# Side chains at the interface of a minibinder and a Selenomonas antitoxin

Our target was the putative antitoxin of a toxin-antitoxin system from Selenomonas, or possibly one domain of it.

Target sequence: MIVSEKDAQILQIIVKHCDEIIEISRLFGKSKKEFIENYAYHSSCSMLIQTIGEVVKKISSDFLEKVPGIPWKDIKKMRNLFAHDYDHSLDFEIVWDTIEQNIPILREVCAHILKENNYEIIRVKSLKFPK

Starting binder, 64 residues: MTEKAEALFKYVKNLKGVSIKNMPHNVEYLREFISSLADEMTPEEVAELKREADALQRRVDAAQ

Modelled complex:
């Protein structure tokens, strides 16, 4: 499918942030228990998923209509998960499940459309623990 | 269930509610993703996803 330059730039941001979440998960061991219990893990990922939720709101409705396989409503709702902060442990279990189910396919679909339209994927640097 | 298979089964579930006008290119994307992610899934997961893609394609073909 053909994508506008504005939408393509948003897709590039989405892929970048998906790849950042994946890299953070690799660094922390990618477990639900670690995600819930490790402030650095869930705080960094939460900032990224909020940003993804915000930029998805800027995608044209024409684009969203053409890719209904992506749960755009669920992705937009990810930014709202932290608006009511009184039960953080429950929120982070839901956030983990949402990331696990949505981030891989969101990344693959967006990256495929970018490549199909000859747009570059923004590279994400490998993380390592400081000495 | 592998992470990539869970994601693709969710993609299939969402496509079952899609109008037929948008189905053809989304089925094409699903087939591409099954192929490109096959090494990250079990053979059983790949086979089931291929069956789902074929079923969706039959809906496309029936509407043509």

The site lay mainly along a helical stretch of the target, E100 to E116, and a neighbouring segment, E65 to G69, where a helix runs into a loop. Every structure and binding outcome here was computed, and none was measured in the lab.

## 1. V18→Y

With V18→Y, the binder was predicted to bind less readily than the start. Neither version of this loop residue gave a reliable placement on the target, so contacts could not tell us why.

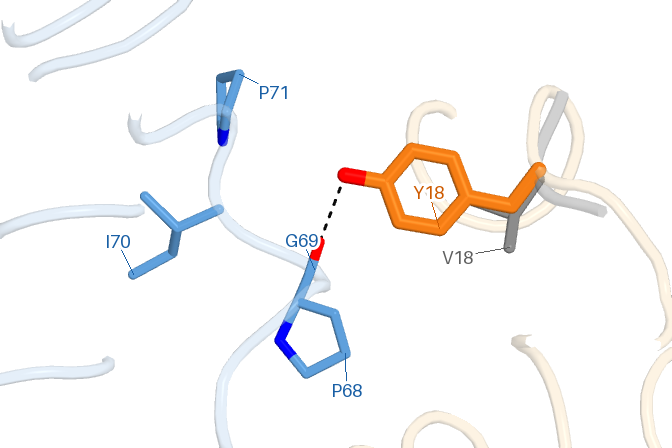
V18→Y near target P68, G69, I70 and P71, with the old binder overlaid on the new pose, the old side chain gray, the new orange and target residues blue. The close-ups each come from a single predicted structure, whose polar contacts are dashed; the text counts only contacts that most of the models share.

## 2. A7→T/Y29→L

After A7→T/Y29→L, the complex was expected to form more readily, and this became the running best. The binder now had a definite placement. Its T7, in helix 1, rested against target P104, I105 and E108, while L29, in helix 2, grazed target H112. Threonine offers more packing surface than alanine, but we could not credit either mutation alone.

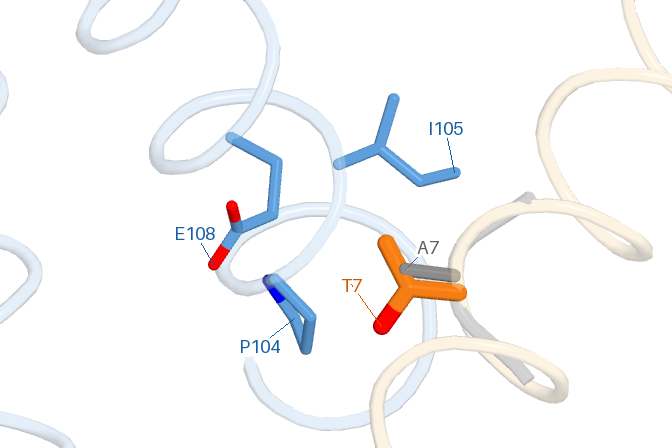
A7→T beside target P104, I105 and E108, with the old binder overlaid on the new pose.

## 3. F33→A

F33→A left predicted binding about the same and was not kept. In helix 2, phenylalanine had leaned on target V109 and H112, whereas alanine hardly reached H112. New contacts from binder N22, N26 and L29 may have compensated.

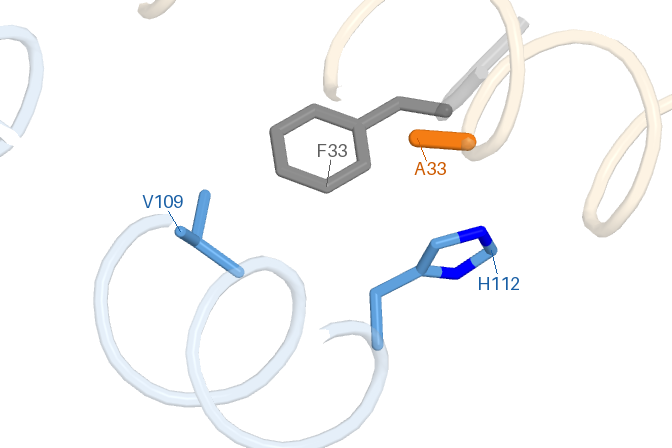
F33→A beside target V109 and H112.

## 4. E3→D/F33→D

The binder bearing E3→D/F33→D was predicted to stick far worse than the running best. Binder E3 had formed a salt bridge with target K30 and F33 had covered target V109, but now no reliable placement remained. Aspartate might have been too short for the bridge, or unwelcome beside the target's nonpolar V109 and acidic E108.

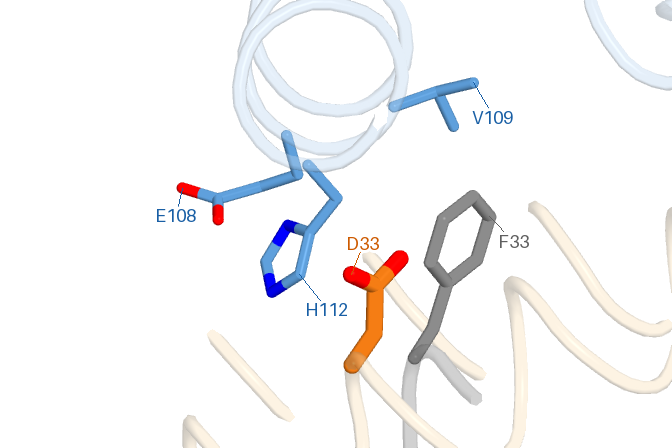
F33→D beside target E108, V109 and H112.

## 5. F33→L

Given F33→L, the binder bound far more readily in the prediction, and we carried it forward. Leucine lay against target E108 and H112, where phenylalanine had met V109 and H112. Binder N22 and N26 gained hydrogen bonds to the backbone of target E65 and K66, respectively. Leucine plausibly let the helix settle better than the ring did, while supplying packing that alanine lacked.

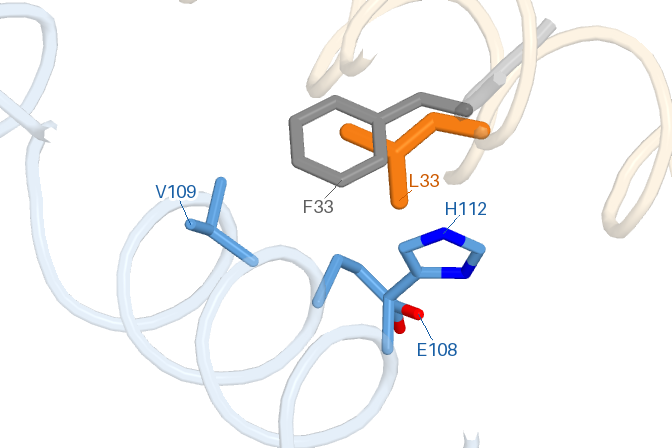
F33→L beside target E108, V109 and H112.

## 6. K10→G

After K10→G, the modelled complex formed about as readily, and the running best stood. In helix 1, lysine had hydrogen-bonded to the backbone of target E100 and rested on I105. Glycine only brushed I105, though binder T7 picked up contact with target E108.

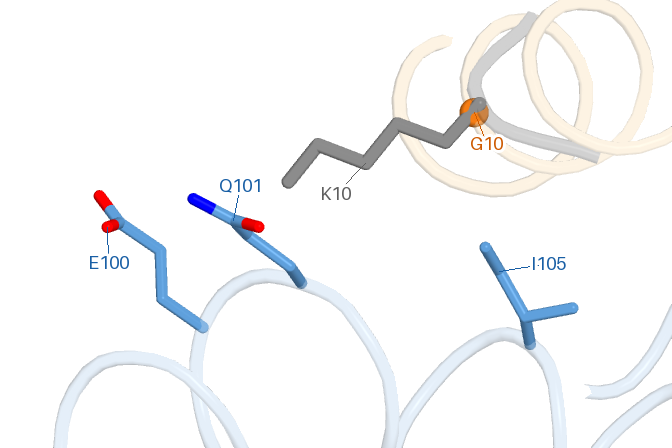
K10→G beside target E100, Q101 and I105.

## 7. H25→G

H25→G left an about equally good binder by prediction, so histidine stayed. This helix 2 position lost its contact with target M1, and binder N22 lost its hydrogen bond to target E65. Apparently neither mattered much.

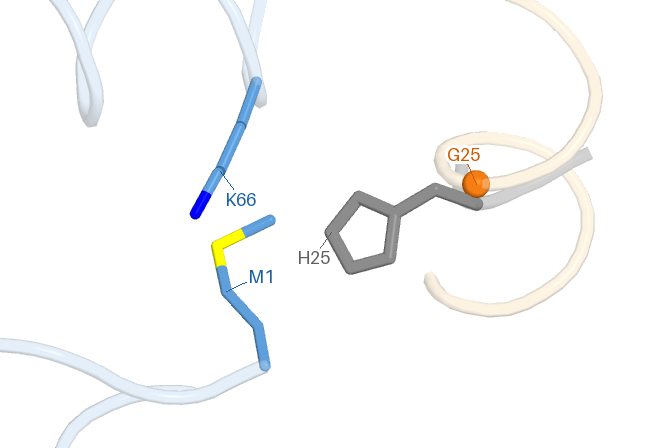
H25→G near target M1 and K66.

## 8. K10→N

Bearing K10→N, the binder was expected to stick about as well as the running best, which stayed in place. Asparagine still touched target I105 but lacked the backbone bond to E100. Together with glycine, that suggested a tolerant position.

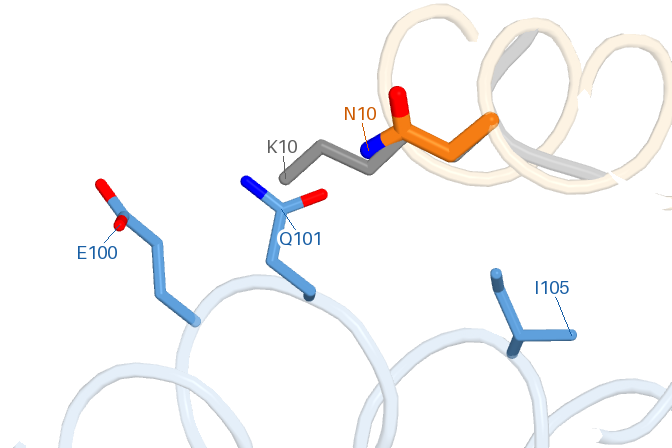
K10→N beside target E100, Q101 and I105.

## 9. L15→K

With L15→K, the binder was computed to bind far less readily. Leucine in helix 1 had only skimmed target G69, while lysine packed there and hydrogen-bonded to its backbone. However, binder N14 lost its own bond to that backbone, and K10 and Y11 lost contact with target I105 and V109. Accommodating the charge may have displaced helix 1.

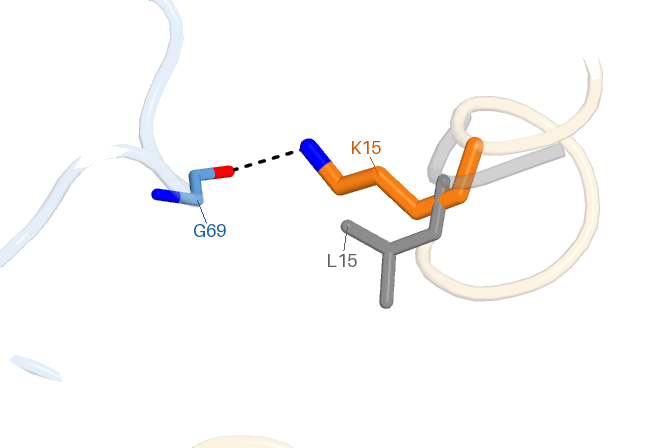
L15→K beside target G69, with the old binder overlaid on the new pose.

## 10. E32→H/S36→L

Following E32→H/S36→L, both in helix 2, the complex was predicted to form far less readily. Histidine kept glutamate's packing against target H112 but lost its hydrogen bond. Leucine reached target E108, where serine had just brushed H112. Binder K10 and N22 also lost bonds to the target backbone, and either mutation could have been responsible.

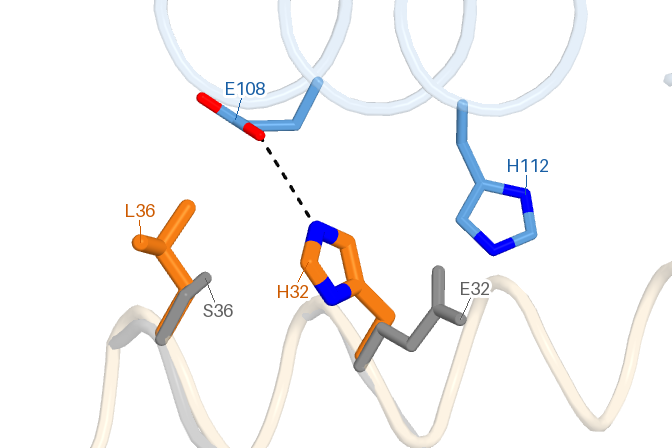
E32→H/S36→L beside target E108 and H112, with the old binder overlaid on the new pose.

## 11. N14→Y

N14→Y left a far weaker predicted binder. Tyrosine still touched target G69, but asparagine's hydrogen bond to that backbone was gone, along with packing from binder K10, Y11 and V18. The large ring probably fitted poorly between helix 1 and the target loop.

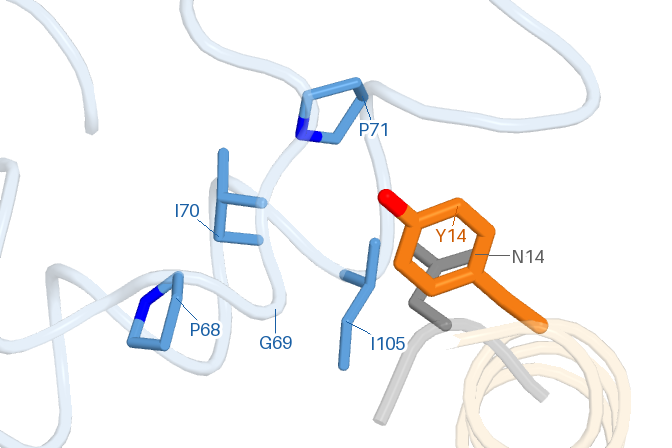
N14→Y near target P68, G69, I70, P71 and I105.

## 12. N26→G

The binder bearing N26→G was predicted to stick better than the running best, and replaced it. In helix 2, asparagine had bonded to the backbone of target K66 and rested on P68, which glycine scarcely touched. Binder N22 lost contacts too, but Y11 gained a hydrogen bond to the backbone of target P68, and N14 gained one to target N102. Removing a side chain may have let helix 1 seat better.

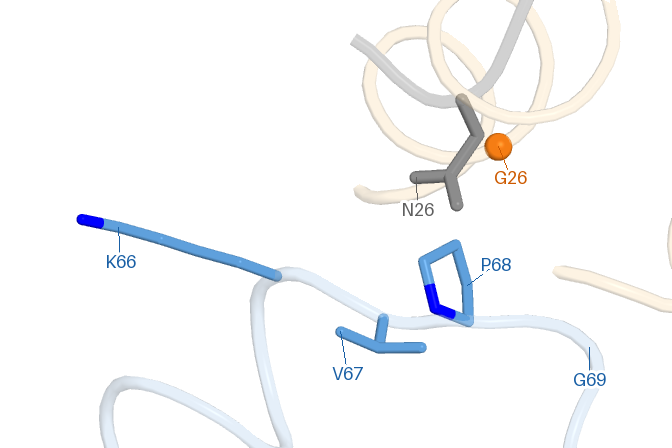
N26→G beside target K66, V67, P68 and G69.

## 13. L15→V/E32→L

Carrying L15→V/E32→L, the binder was expected to bind less readily. The shorter valine lost leucine's contact with target P68. At binder position 32, a hydrogen bond and packing with target H112 dwindled to a light touch. Removing the negative charge near target E116 seemingly did not offset these combined losses.

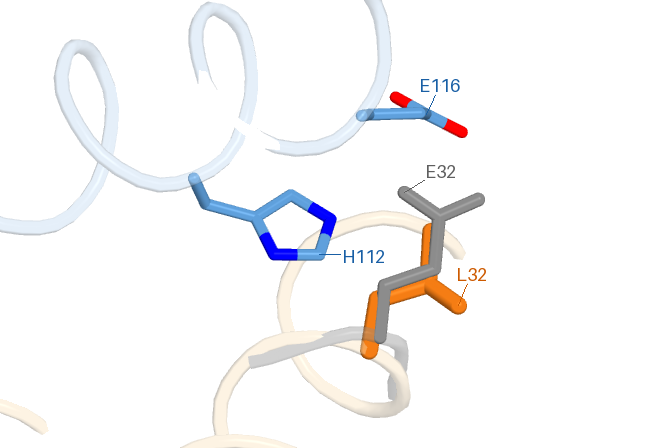
E32→L beside target H112 and E116.

## 14. T7→H

After T7→H, the modelled complex formed less readily. Threonine had touched both target P104 and I105, while histidine kept only P104. Nearby, binder K10 lost its hold on target E100 and I105, suggesting that the ring had the wrong shape for this spot.

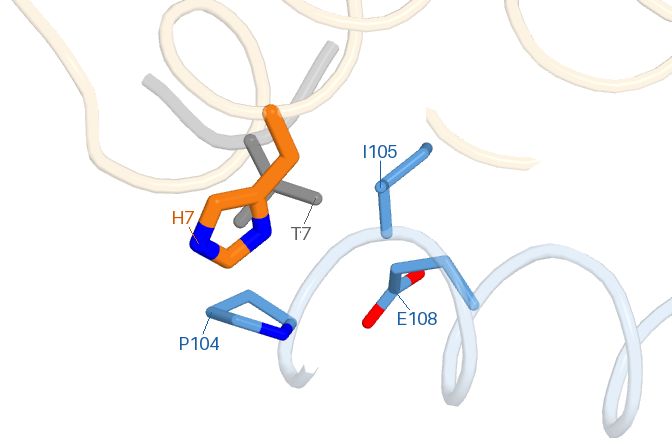
T7→H beside target P104, I105 and E108.

## 15. E3→Q/N14→S

E3→Q/N14→S left predicted binding roughly unchanged and was not kept. Glutamine gave up the salt bridge to target K30. Serine lost the bond to target N102 but, unlike tyrosine, preserved the one to the G69 backbone, which therefore looked the more important of the two.

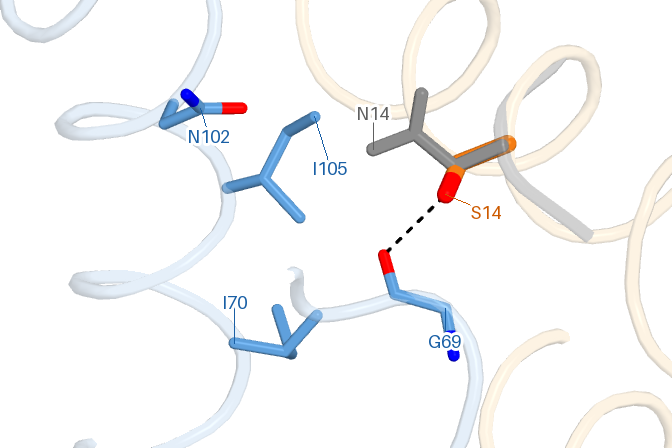
N14→S beside target G69, I70, N102 and I105.

## 16. T7→I/H25→K

Bearing T7→I/H25→K, the binder was computed to stick about as well as the running best, without replacing it. Isoleucine, branched like threonine, kept contact with target P104 and I105 and added E108. Lysine lay against target K66 and P68, as histidine had. Binder E3 lost its salt bridge, which again appeared dispensable.

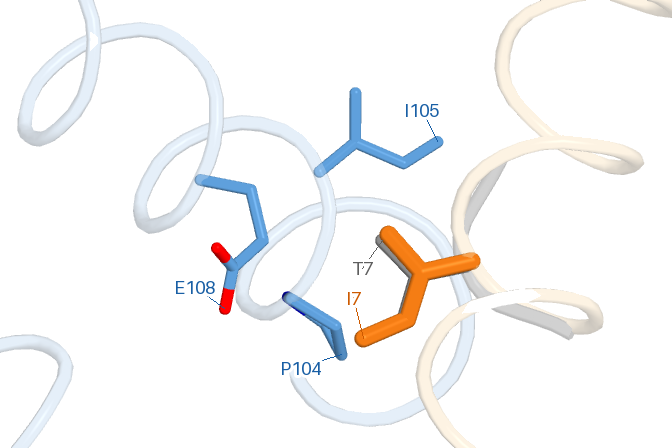
T7→I beside target P104, I105 and E108.

## 17. L33→P

With L33→P, the binder was predicted to bind far less readily. Leucine had by now nestled among target E108, V109 and H112, whereas proline made no lasting contact. Lacking a backbone amide hydrogen, proline may also have distorted helix 2.

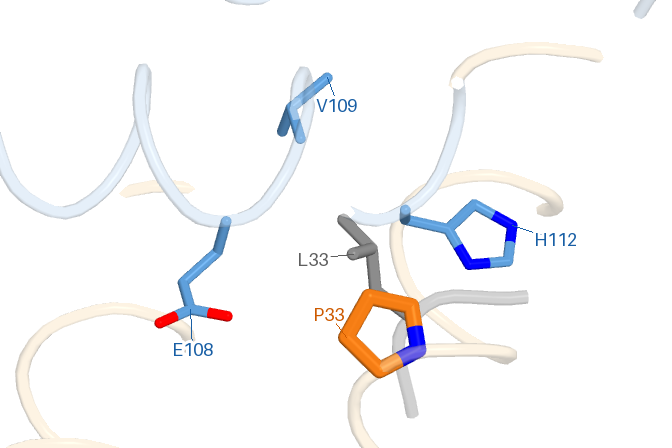
L33→P beside target E108, V109 and H112.

## 18. Y11→G/L37→Y

Following Y11→G/L37→Y, the complex was expected to form less readily. In helix 1, Y11 had bonded to the backbone of target P68 and covered G69 and I105; glycine merely grazed I105. Binder Y37 kept leucine's contact with target E108 and added a hydrogen bond to it. Losing Y11 seemed the likelier cause, though it was never tested alone.

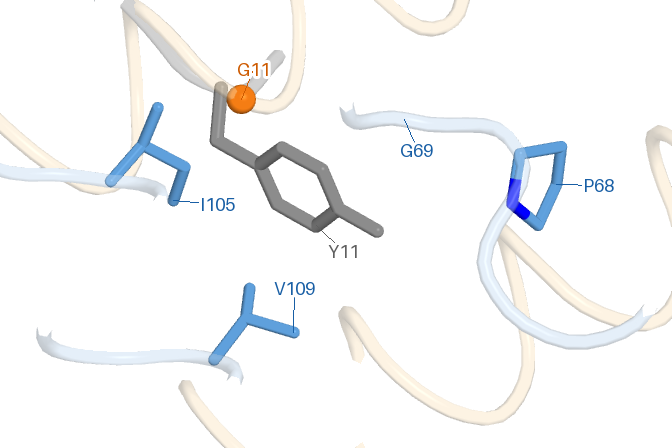
Y11→G beside target P68, G69, I105 and V109.

## What this target wanted

The best design overall came from round 12. It carried A7→T/N26→G/Y29→L/F33→L and was predicted to bind far better than the start, with a confidently modelled interface.

Final sequence: MTEKAETLFKYVKNLKGVSIKNMPHGVELLRELISSLADEMTPEEVAELKREADALQRRVDAAQ

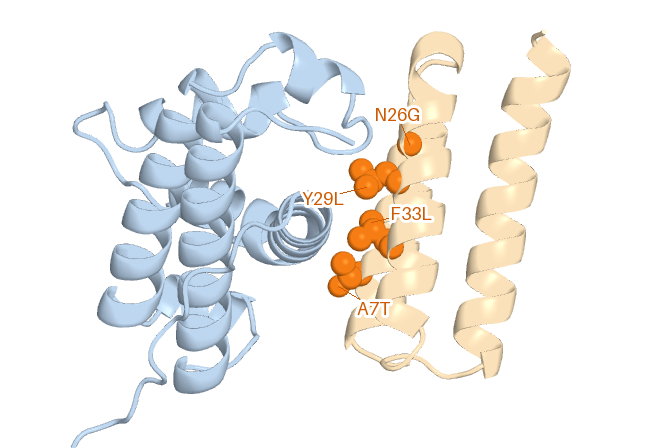
The whole final complex, with the target pale blue, the binder pale orange and side chains that differ from the start as orange spheres.

So what did the predictions favor? On binder helix 2, the clearest preference was leucine at 33, a medium-sized nonpolar side chain against target E108, V109 and H112. Glycine outranked asparagine at 26, beside the target loop. Binder E32 hydrogen-bonded to target H112 and L29 met target V109, although neither was tested alone.

On helix 1, the predictions favored a branched threonine or isoleucine at 7, against target P104 and I105. Facing target P68 and G69, they favored tyrosine at 11, a small hydrogen-bonding side chain at 14 and leucine at 15. Binder positions 3, 10 and 25 were more forgiving.

The predictions argued against proline at binder position 33, and probably aspartate too, as well as lysine at 15 and bulky rings at 7 or 14. Overall, they favored compact nonpolar packing along the target helix, with well-placed hydrogen bonds to the backbone of the neighbouring loop.